# A minibinder against geranylgeranylglyceryl phosphate synthase

The target was geranylgeranylglyceryl phosphate synthase from Flavobacteriales. Its binding site combined a largely hydrophobic patch of strand residues, the loops around that patch and a short helix.

Target sequence: MKILEYIRQAKKEQRKLLAILIDPDKISNTDVLISSLKSYPPDLIFIGGSSVEKSQFDLVIEAIYKNNICPVIIFPGDHKQVSDYSDAILLLSLISGRNPEYLIGQHVKAAQTLERYNGDVIPTSYVLVNGFQRTSVQEISQTEPLNPNDIDLIVDTVIAGKLMGHQLHYLEAGSGAKKSIPSLVIKSVSACSPHPIIVGGGIRDIETARDIWQAGADVIVVGNGFEDRPSLLEELLGSRS

The starting binder, with 67 residues and three helices: WYMLMLRNVAKDLFAKYKASGKKDPRLDQLFQDVMDAYDAFKANGETADDEEDVLDAMEDFATRYLQ

Predicted complex (target, then binder):
């Protein structure tokens, strides 16, 4: 089954999914990681999202994929993070910003590689939502996150992504975020698009995860922190119902 | 991913600055501050405090670059 169809079917069944994001740059012992994942298998594994060397990326993703734990999805940090030891790749467009490199430029650089890729290539809205105030950063980068209180802009951004053909909406608070995506934002996005919603950033306890799933997220993404807290992973898996 | 994206923006802009032939030691130092803050962010497990340090360093670099 194609991974996009798996996620869509879970949404239809109101079955909530847990994804674990693995940063290959932080993995020193793949055997320990795989043992943990086998003990508490997530619904999905996301791999990538860092400036890791290609060789380390390839080493980690192959080890995980060959153990057949669950679907493996590439969350690319750049256009070079592609491996056939995976089931899908998120083709991320940073639509919260206006920087052409992150809207389409990376895709052009990866076009031939993605054309030959054996898994699912999934067009994905990547929407940063965080309330900070770095004006010069915004001007120079055109990547500043949307204000979580600007519901109209967030909704219009997601609608535009839907109309452009994006099949998933990834709402991101940031890996270091103190707060997760607010429930009102998630509810508002859920109301404006039929496509599955992925939420990441700032999810550090079961109560937050439940609120996010209740608000309309179809997938939540938690980082490597589960290795230090296996009871958290067990609790998250048990709370999906 | 956002911090990596900002780090890459800084690298691209610094490369343009170097290619221009301009000499601005303050900008050189501010670029290094961004790289150092990003490296610390990754090394320390992507904490909220280190994220703020990357954003602050990037703001200082961006402010100088725009002058």
């Amino acid at each position: 089954m194609k991974i996009l169809e798996y996620i869509r079917q879970a949404k239809k069944e109101q079955r909530k999914l847990l994804a674990i994001l693995i940063d290959p740059d932080k993995i020193s012992n793949t055997d320990v990681l795989i043992s943990s994942l086998k003990s508490y298998p997530p619904d999905l594994i996301f791999i990538g999202g860092s400036s890791v060397e290609k060789s380390q990326f390839d080493l980690v993703i192959e080890a995980i994929y060959k153990n057949n734990i669950c679907p493996v999805i590439i969350f690319p940090g750049d256009h070079k993070q592609v491996s056939d030891y995976s089931d899908a790749i998120l083709l991320l467009s940073l639509i919260s910003g206006r920087n052409p490199e992150y809207l389409i430029g990376q895709h052009v650089k990866a076009a031939q590689t993605l054309e030959r890729y054996n898994g699912d290539v999934i067009p994905t809205s990547y929407v940063l939502v965080n309330g900070f105030q770095r004006t010069s950063v915004q001007e120079i980068s055109q990547t500043e996150p949307l204000n979580p209180n600007d519901i109209d802009l967030i909704v219009d951004t997601v609608i535009a992504g839907k109309l452009m053909g994006h099949q998933l909406h990834y709402l991101e608070a940031g890996s270091g975020a103190k707060k997760s995506i607010p429930s009102l934002v998630i509810k508002s996005v859920s109301a404006c698009s039929p496509h599955p919603i992925i939420v990441g950033g700032g999810i550090r306890d079961i109560e937050t995860a439940r609120d996010i799933w209740q608000a309309g997220a179809d997938v939540i993404v938690v980082g490597n922190g589960f290795e230090d807290r296996p009871s958290l992973l067990e609790e998250l898996l048990g709370s999906r119902s | 991913w956002y911090m990596l994206m900002l780090r890459n923006v800084a690298k691209d802009l610094f490369a343009k600055y170097k290619a221009s032939g301009k000499k601005d030691p303050r900008l050189d130092q501010l670029f290094q501050d961004v790289m150092d803050a990003y490296d610390a962010f990754k090394a320390n497990g992507e904490t909220a405090d280190d994220e703020e340090d990357v954003l602050d360093a990037m703001e200082d670099f961006a402010t100088r670059y725009l002058q």

Every structure and every verdict on binding here came from computer prediction, not measurement.

At the start, the binder's N-terminus reached the strand residues Phe75, Leu92 and Tyr126 of the target, while its third helix lay along the target stretch from Arg134 to Ile140. Each design was made from, and compared with, the best one so far, called the parent.

## Helix 3 and the target's short helix

When M58F and A62L were introduced, the predicted verdict was a large impairment of binding. In the parent, binder Met58 rested on target Val137 and Ile140, and binder Ala62 on target Ser136 and Ile140. The variant could not be placed reliably on the target. The bulkier side chains may have crowded this contact between helices, though neither was tested alone.

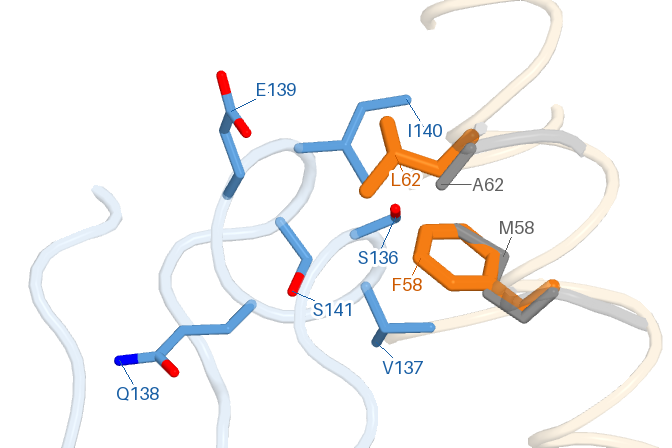
A62L and M58F laid onto the parent's pose near target Ser136, Val137 and Ile140, with old side chains gray, new ones orange and target residues blue. Throughout, dashed lines are the polar contacts of just the one model drawn; the description keeps to bonds found in a majority of the models.

The A62E and L66Y variant was compared with the parent, and its predicted binding was judged worse. Binder Ala62 and Leu66 had both touched target Ser136, and the leucine also met target Glu139. No dependable pose emerged. Added bulk, or a new negative charge near target Glu139, could explain the loss.

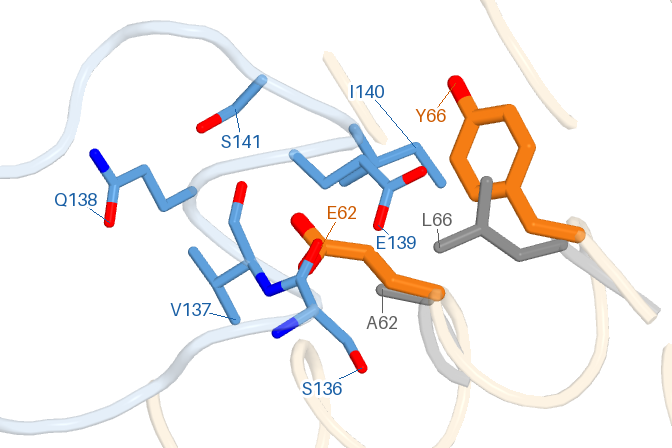
A62E and L66Y superimposed on the parent's pose, beside target Ser136, Glu139 and Ile140.

Following E52G and L66F, the binder was expected to hold the target far less tightly. Glycine could not keep the salt bridge from binder Glu52 to target Arg134, and it tends to destabilize helices. Phenylalanine put a rigid ring where binder Leu66 had met target Ser136 and Glu139. With the variant's placement uncertain, either replacement could have been responsible.

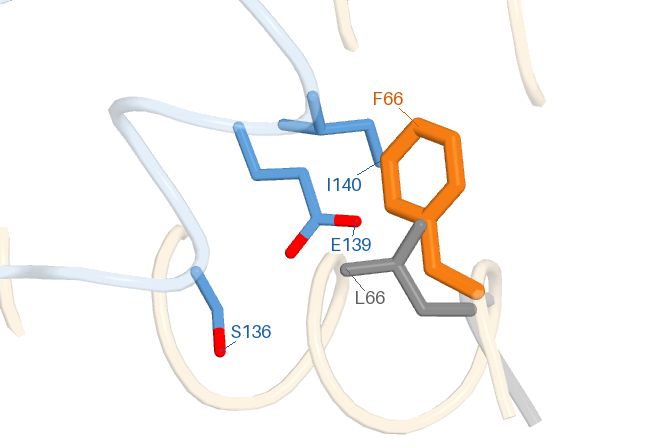
L66F laid onto the parent's pose, with target Ser136, Glu139 and Ile140.

## Helix 1 and the surrounding loops

Under N8W and E51H, predicted affinity held about steady. Binder Asn8 had only grazed target Tyr102, and the much larger tryptophan merely brushed target Gly77, Asp78 and Tyr102. Binder position 51 traded its contact with target Gly176 for one with Phe132, while binder Phe41 settled against target Ser175. These shifts brought no evident advantage, and the parent was kept.

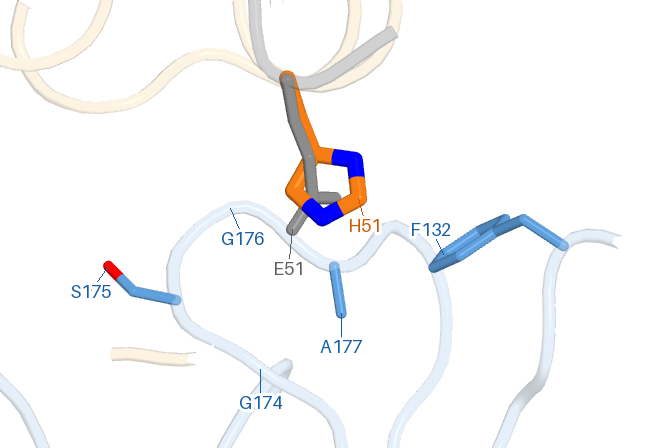
E51H with target Phe132, Ser175, Gly176 and Ala177.

Carrying Y2F and L4F, the binder was predicted to bind much as before. Binder Phe2 kept the tyrosine's contacts with target Leu128, Phe132, Thr143 and Pro145, but lost the hydrogen bond to the Thr143 backbone. Binder Phe4 stayed on target Ser50 and Ser51 and left Gly77. The tyrosine hydroxyl therefore seemed dispensable, although contacts gained and lost elsewhere may have masked a cost. Neither replacement was kept.

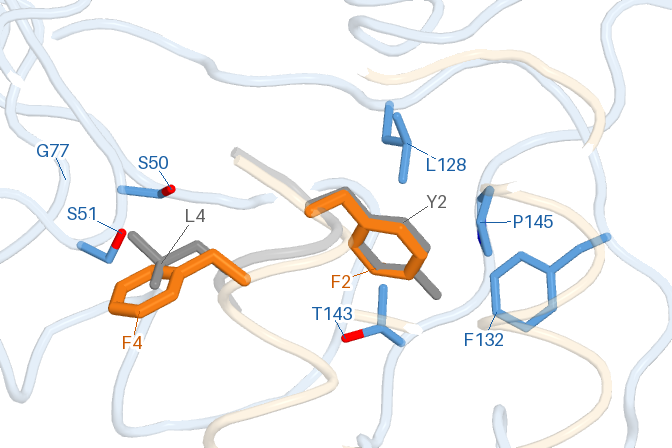
Y2F and L4F among target Ser50, Ser51, Leu128, Phe132 and Thr143.

With Y2F and L13P in place, the target was engaged far worse in the prediction than by the parent. No convincing complex was found. Because Y2F had just been tolerated, suspicion fell on the proline, which replaced a leucine touching target Ile140. Proline lacks the backbone NH needed for helical hydrogen bonding and probably distorted helix 1.

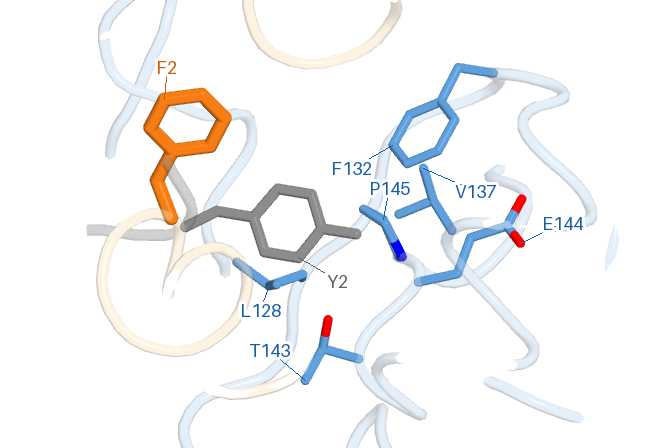
Y2F overlaid on the parent's pose, near target Leu128, Phe132, Thr143 and Pro145.

When L4Q and F41M were introduced, the computed verdict was essentially no change in binding. Binder Leu4 had leaned on target Ser50, Ser51 and Gly77, whereas glutamine hydrogen-bonded to the backbones of Ser50 and Gly77. Binder position 41 lost its faint touch on target Ser175. The new bonds may only have repaid the cost of stripping water from polar groups, and the parent stayed.

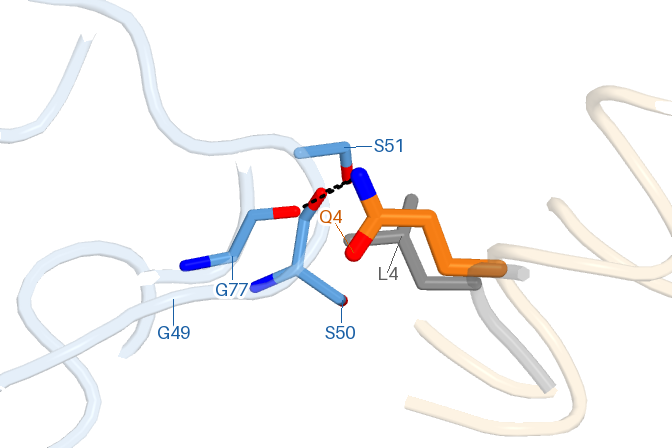
L4Q beside target Gly49, Ser50, Ser51 and Gly77.

The M5R and Y65R variant was judged far worse than the parent in predicted binding. Binder Met5 had nestled among target Leu94, Tyr102 and Thr143, while binder Tyr65 had no lasting target contact. The variant had no trustworthy pose, but forcing a charge into the methionine's largely nonpolar surroundings was a plausible cause.

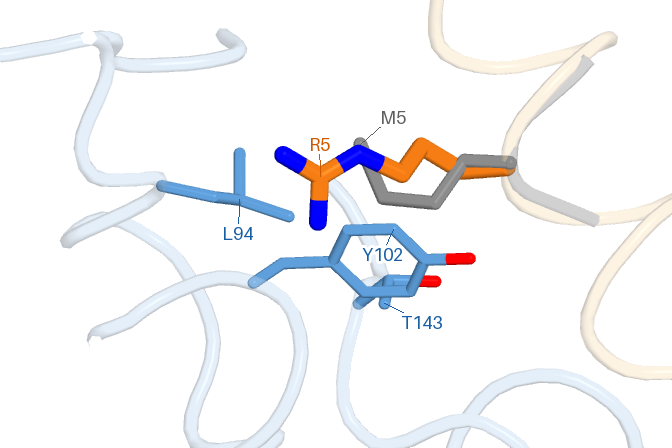
M5R laid onto the parent's pose, among target Leu94, Tyr102 and Thr143.

## The start of the target's short helix

Following G45D and E59L, the binder was predicted to bind far less tightly. Binder Gly45 had scarcely reached target Lys26. Binder Glu59, however, had hydrogen-bonded to the side chain of target Ser136 and to the backbones of Ser136 and Val137. A carboxylate suits the first turn of a helix, where backbone NH groups lack partners, and a leucine side chain cannot accept such bonds. Their loss was the likelier cause, though the variant's position was unresolved.

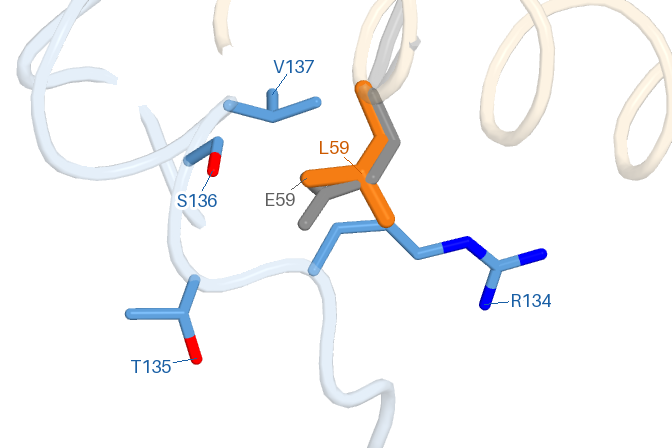
E59L superimposed on the parent's pose, with target Arg134, Thr135, Ser136 and Val137.

Under E59L and A62T, computed affinity went down sharply, again without a reliable pose. This second loss strengthened the case for binder Glu59 without isolating it, since a branched threonine might also have fitted poorly against target Ser136 and Ile140.

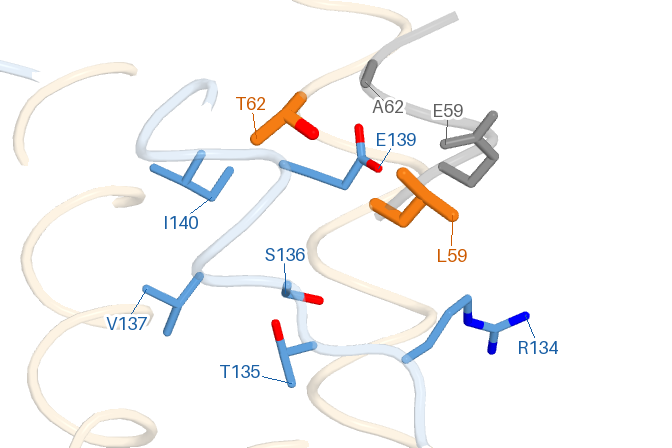
E59L and A62T near target Arg134, Ser136, Val137 and Ile140.

## The two ends of helix 1

Carrying Y2I and P25A, the binder was predicted to bind the target more readily, and this design became the parent. Binder Ile2 kept target Leu128 and Phe132 but gave up Pro145 and Thr143, hydrogen bond included. Binder Leu6 gained target Phe132, binder Val9 gained target Ile140, and binder Glu51 bonded to the backbone of target Gly176. Meanwhile, binder Met5 and Met58 lost target Leu94 and Val137, respectively. The smaller side chain may have let helix 1 seat better. Binder position 25 made no stable target contact either way, but alanine could have steadied helix 2.

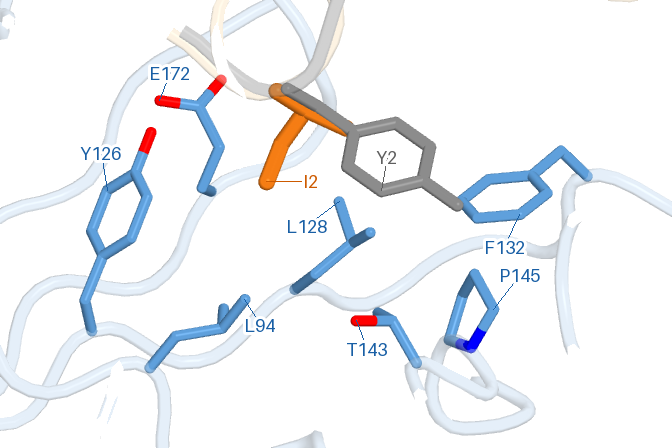
Y2I with target Tyr126, Leu128, Phe132, Thr143 and Pro145.

With L13K and F41L in place, modelled engagement was far worse than with the new parent. Binder Leu13 had lain against target Ile140, and binder Phe41 had only skimmed target Ser175. No credible pose was obtained. Lysine may have been a poor partner for the isoleucine, or losing the phenylalanine ring may have disturbed the binder's own packing.

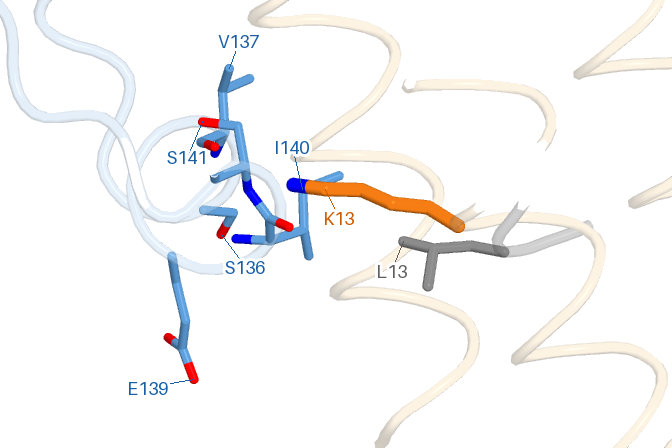
L13K overlaid on the parent's pose, near target Glu139, Ile140 and Ser141.

When L13H and D33N were introduced, the predicted verdict was improvement, and both were carried forward. Binder His13 touched target Ile140 as the leucine had, while binder position 33 remained without a regular target partner. Binder Met58 regained target Val137, and binder Phe61 joined the cluster around target Ile140. Histidine, flat and mostly uncharged, may have suited that cluster, although a contribution from D33N could not be excluded.

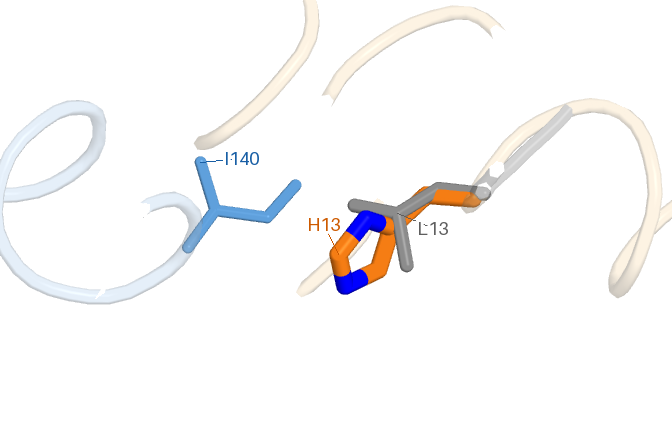
L13H beside target Ile140.

The W1M and E51R variant was judged far better in predicted binding and became the parent. Binder Trp1 had contacted target Phe75, Leu92, Leu94, Tyr102 and Tyr126 and hydrogen-bonded to the Pro76 backbone. Methionine kept target Phe75, Leu92 and Tyr126 and touched Pro76 without that bond. Binder Ile2 now reached target Tyr126, and binder Met5 exchanged target Thr143 for Leu94, suggesting that a slimmer, flexible first residue made room for its neighbors.

In the same design, binder Arg51 lay against target Gly176 and Ala177, without the glutamate's backbone hydrogen bond, and binder Phe41 closed on target Ser175. Either replacement, or both, could have produced the gain.

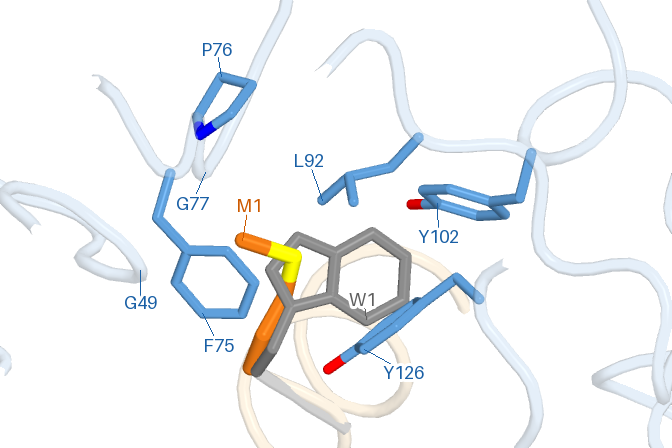
W1M among target Phe75, Pro76, Leu92 and Tyr126.

## Polar contacts of helices 2 and 3

Under Y38E and E59D, predicted affinity went down, and the parent was retained. Binder Asp59 still touched target Arg134 but made none of the glutamate's hydrogen bonds to target Ser136 and Val137. Aspartate has the same charge and is one methylene shorter, so reach appeared to matter. Binder position 38 also lost its slight contact with target Ser51, and binder Met5 left target Leu94. New contacts, including a hydrogen bond from binder Asn8 to target Tyr102, did not compensate.

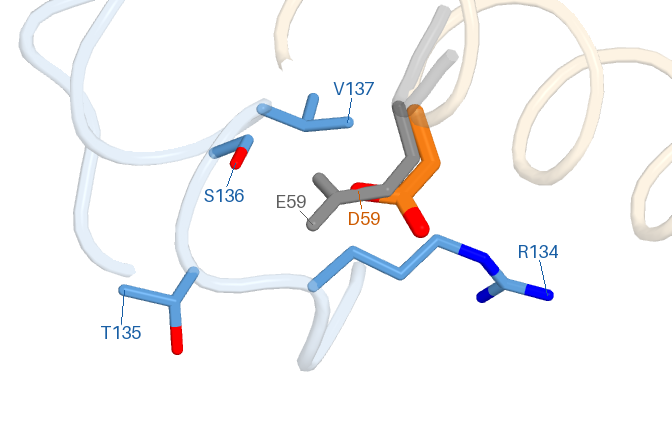
E59D with target Arg134, Thr135, Ser136 and Val137.

## The whole interface

The best design carried W1M, Y2I, L13H, P25A, D33N and E51R. It was predicted to bind far better than the start, and its interface was modelled with confidence.

Final sequence: MIMLMLRNVAKDHFAKYKASGKKDARLDQLFQNVMDAYDAFKANGETADDREDVLDAMEDFATRYLQ

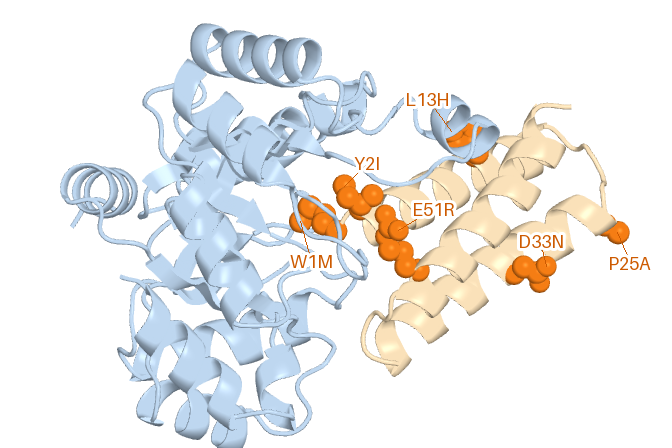
The final complex, with the target pale blue, the binder pale orange and side chains that differ from the start as orange spheres.

Because replacements came in pairs, the preferences at single positions remained inferences. The predictions favored aliphatic, hydrophobic side chains at the binder's N-terminus: Met1 on target Phe75, Leu92 and Tyr126, Ile2 on target Tyr126, Leu128 and Phe132, and Met5 on target Leu94 and Tyr102. Target Ile140 was best surrounded by binder Val9, His13, Phe61, Tyr65 and a small Ala62. Binder positions 4 and 8 appeared tolerant.

Among polar contacts, the predictions favored a glutamate at binder position 59, long enough to reach the backbone of target Ser136 and Val137. The best design also kept salt bridges from binder Glu52 and Asp56 to target Arg134 and from binder Lys42 to target Asp23, and it set binder Arg51 against the target's Gly176 loop.

On the binder, the predictions argued against leucine or aspartate at 59, larger residues at 62, aromatic rings at 58 or 66, arginine at 5, glycine at 52, and proline or lysine at 13.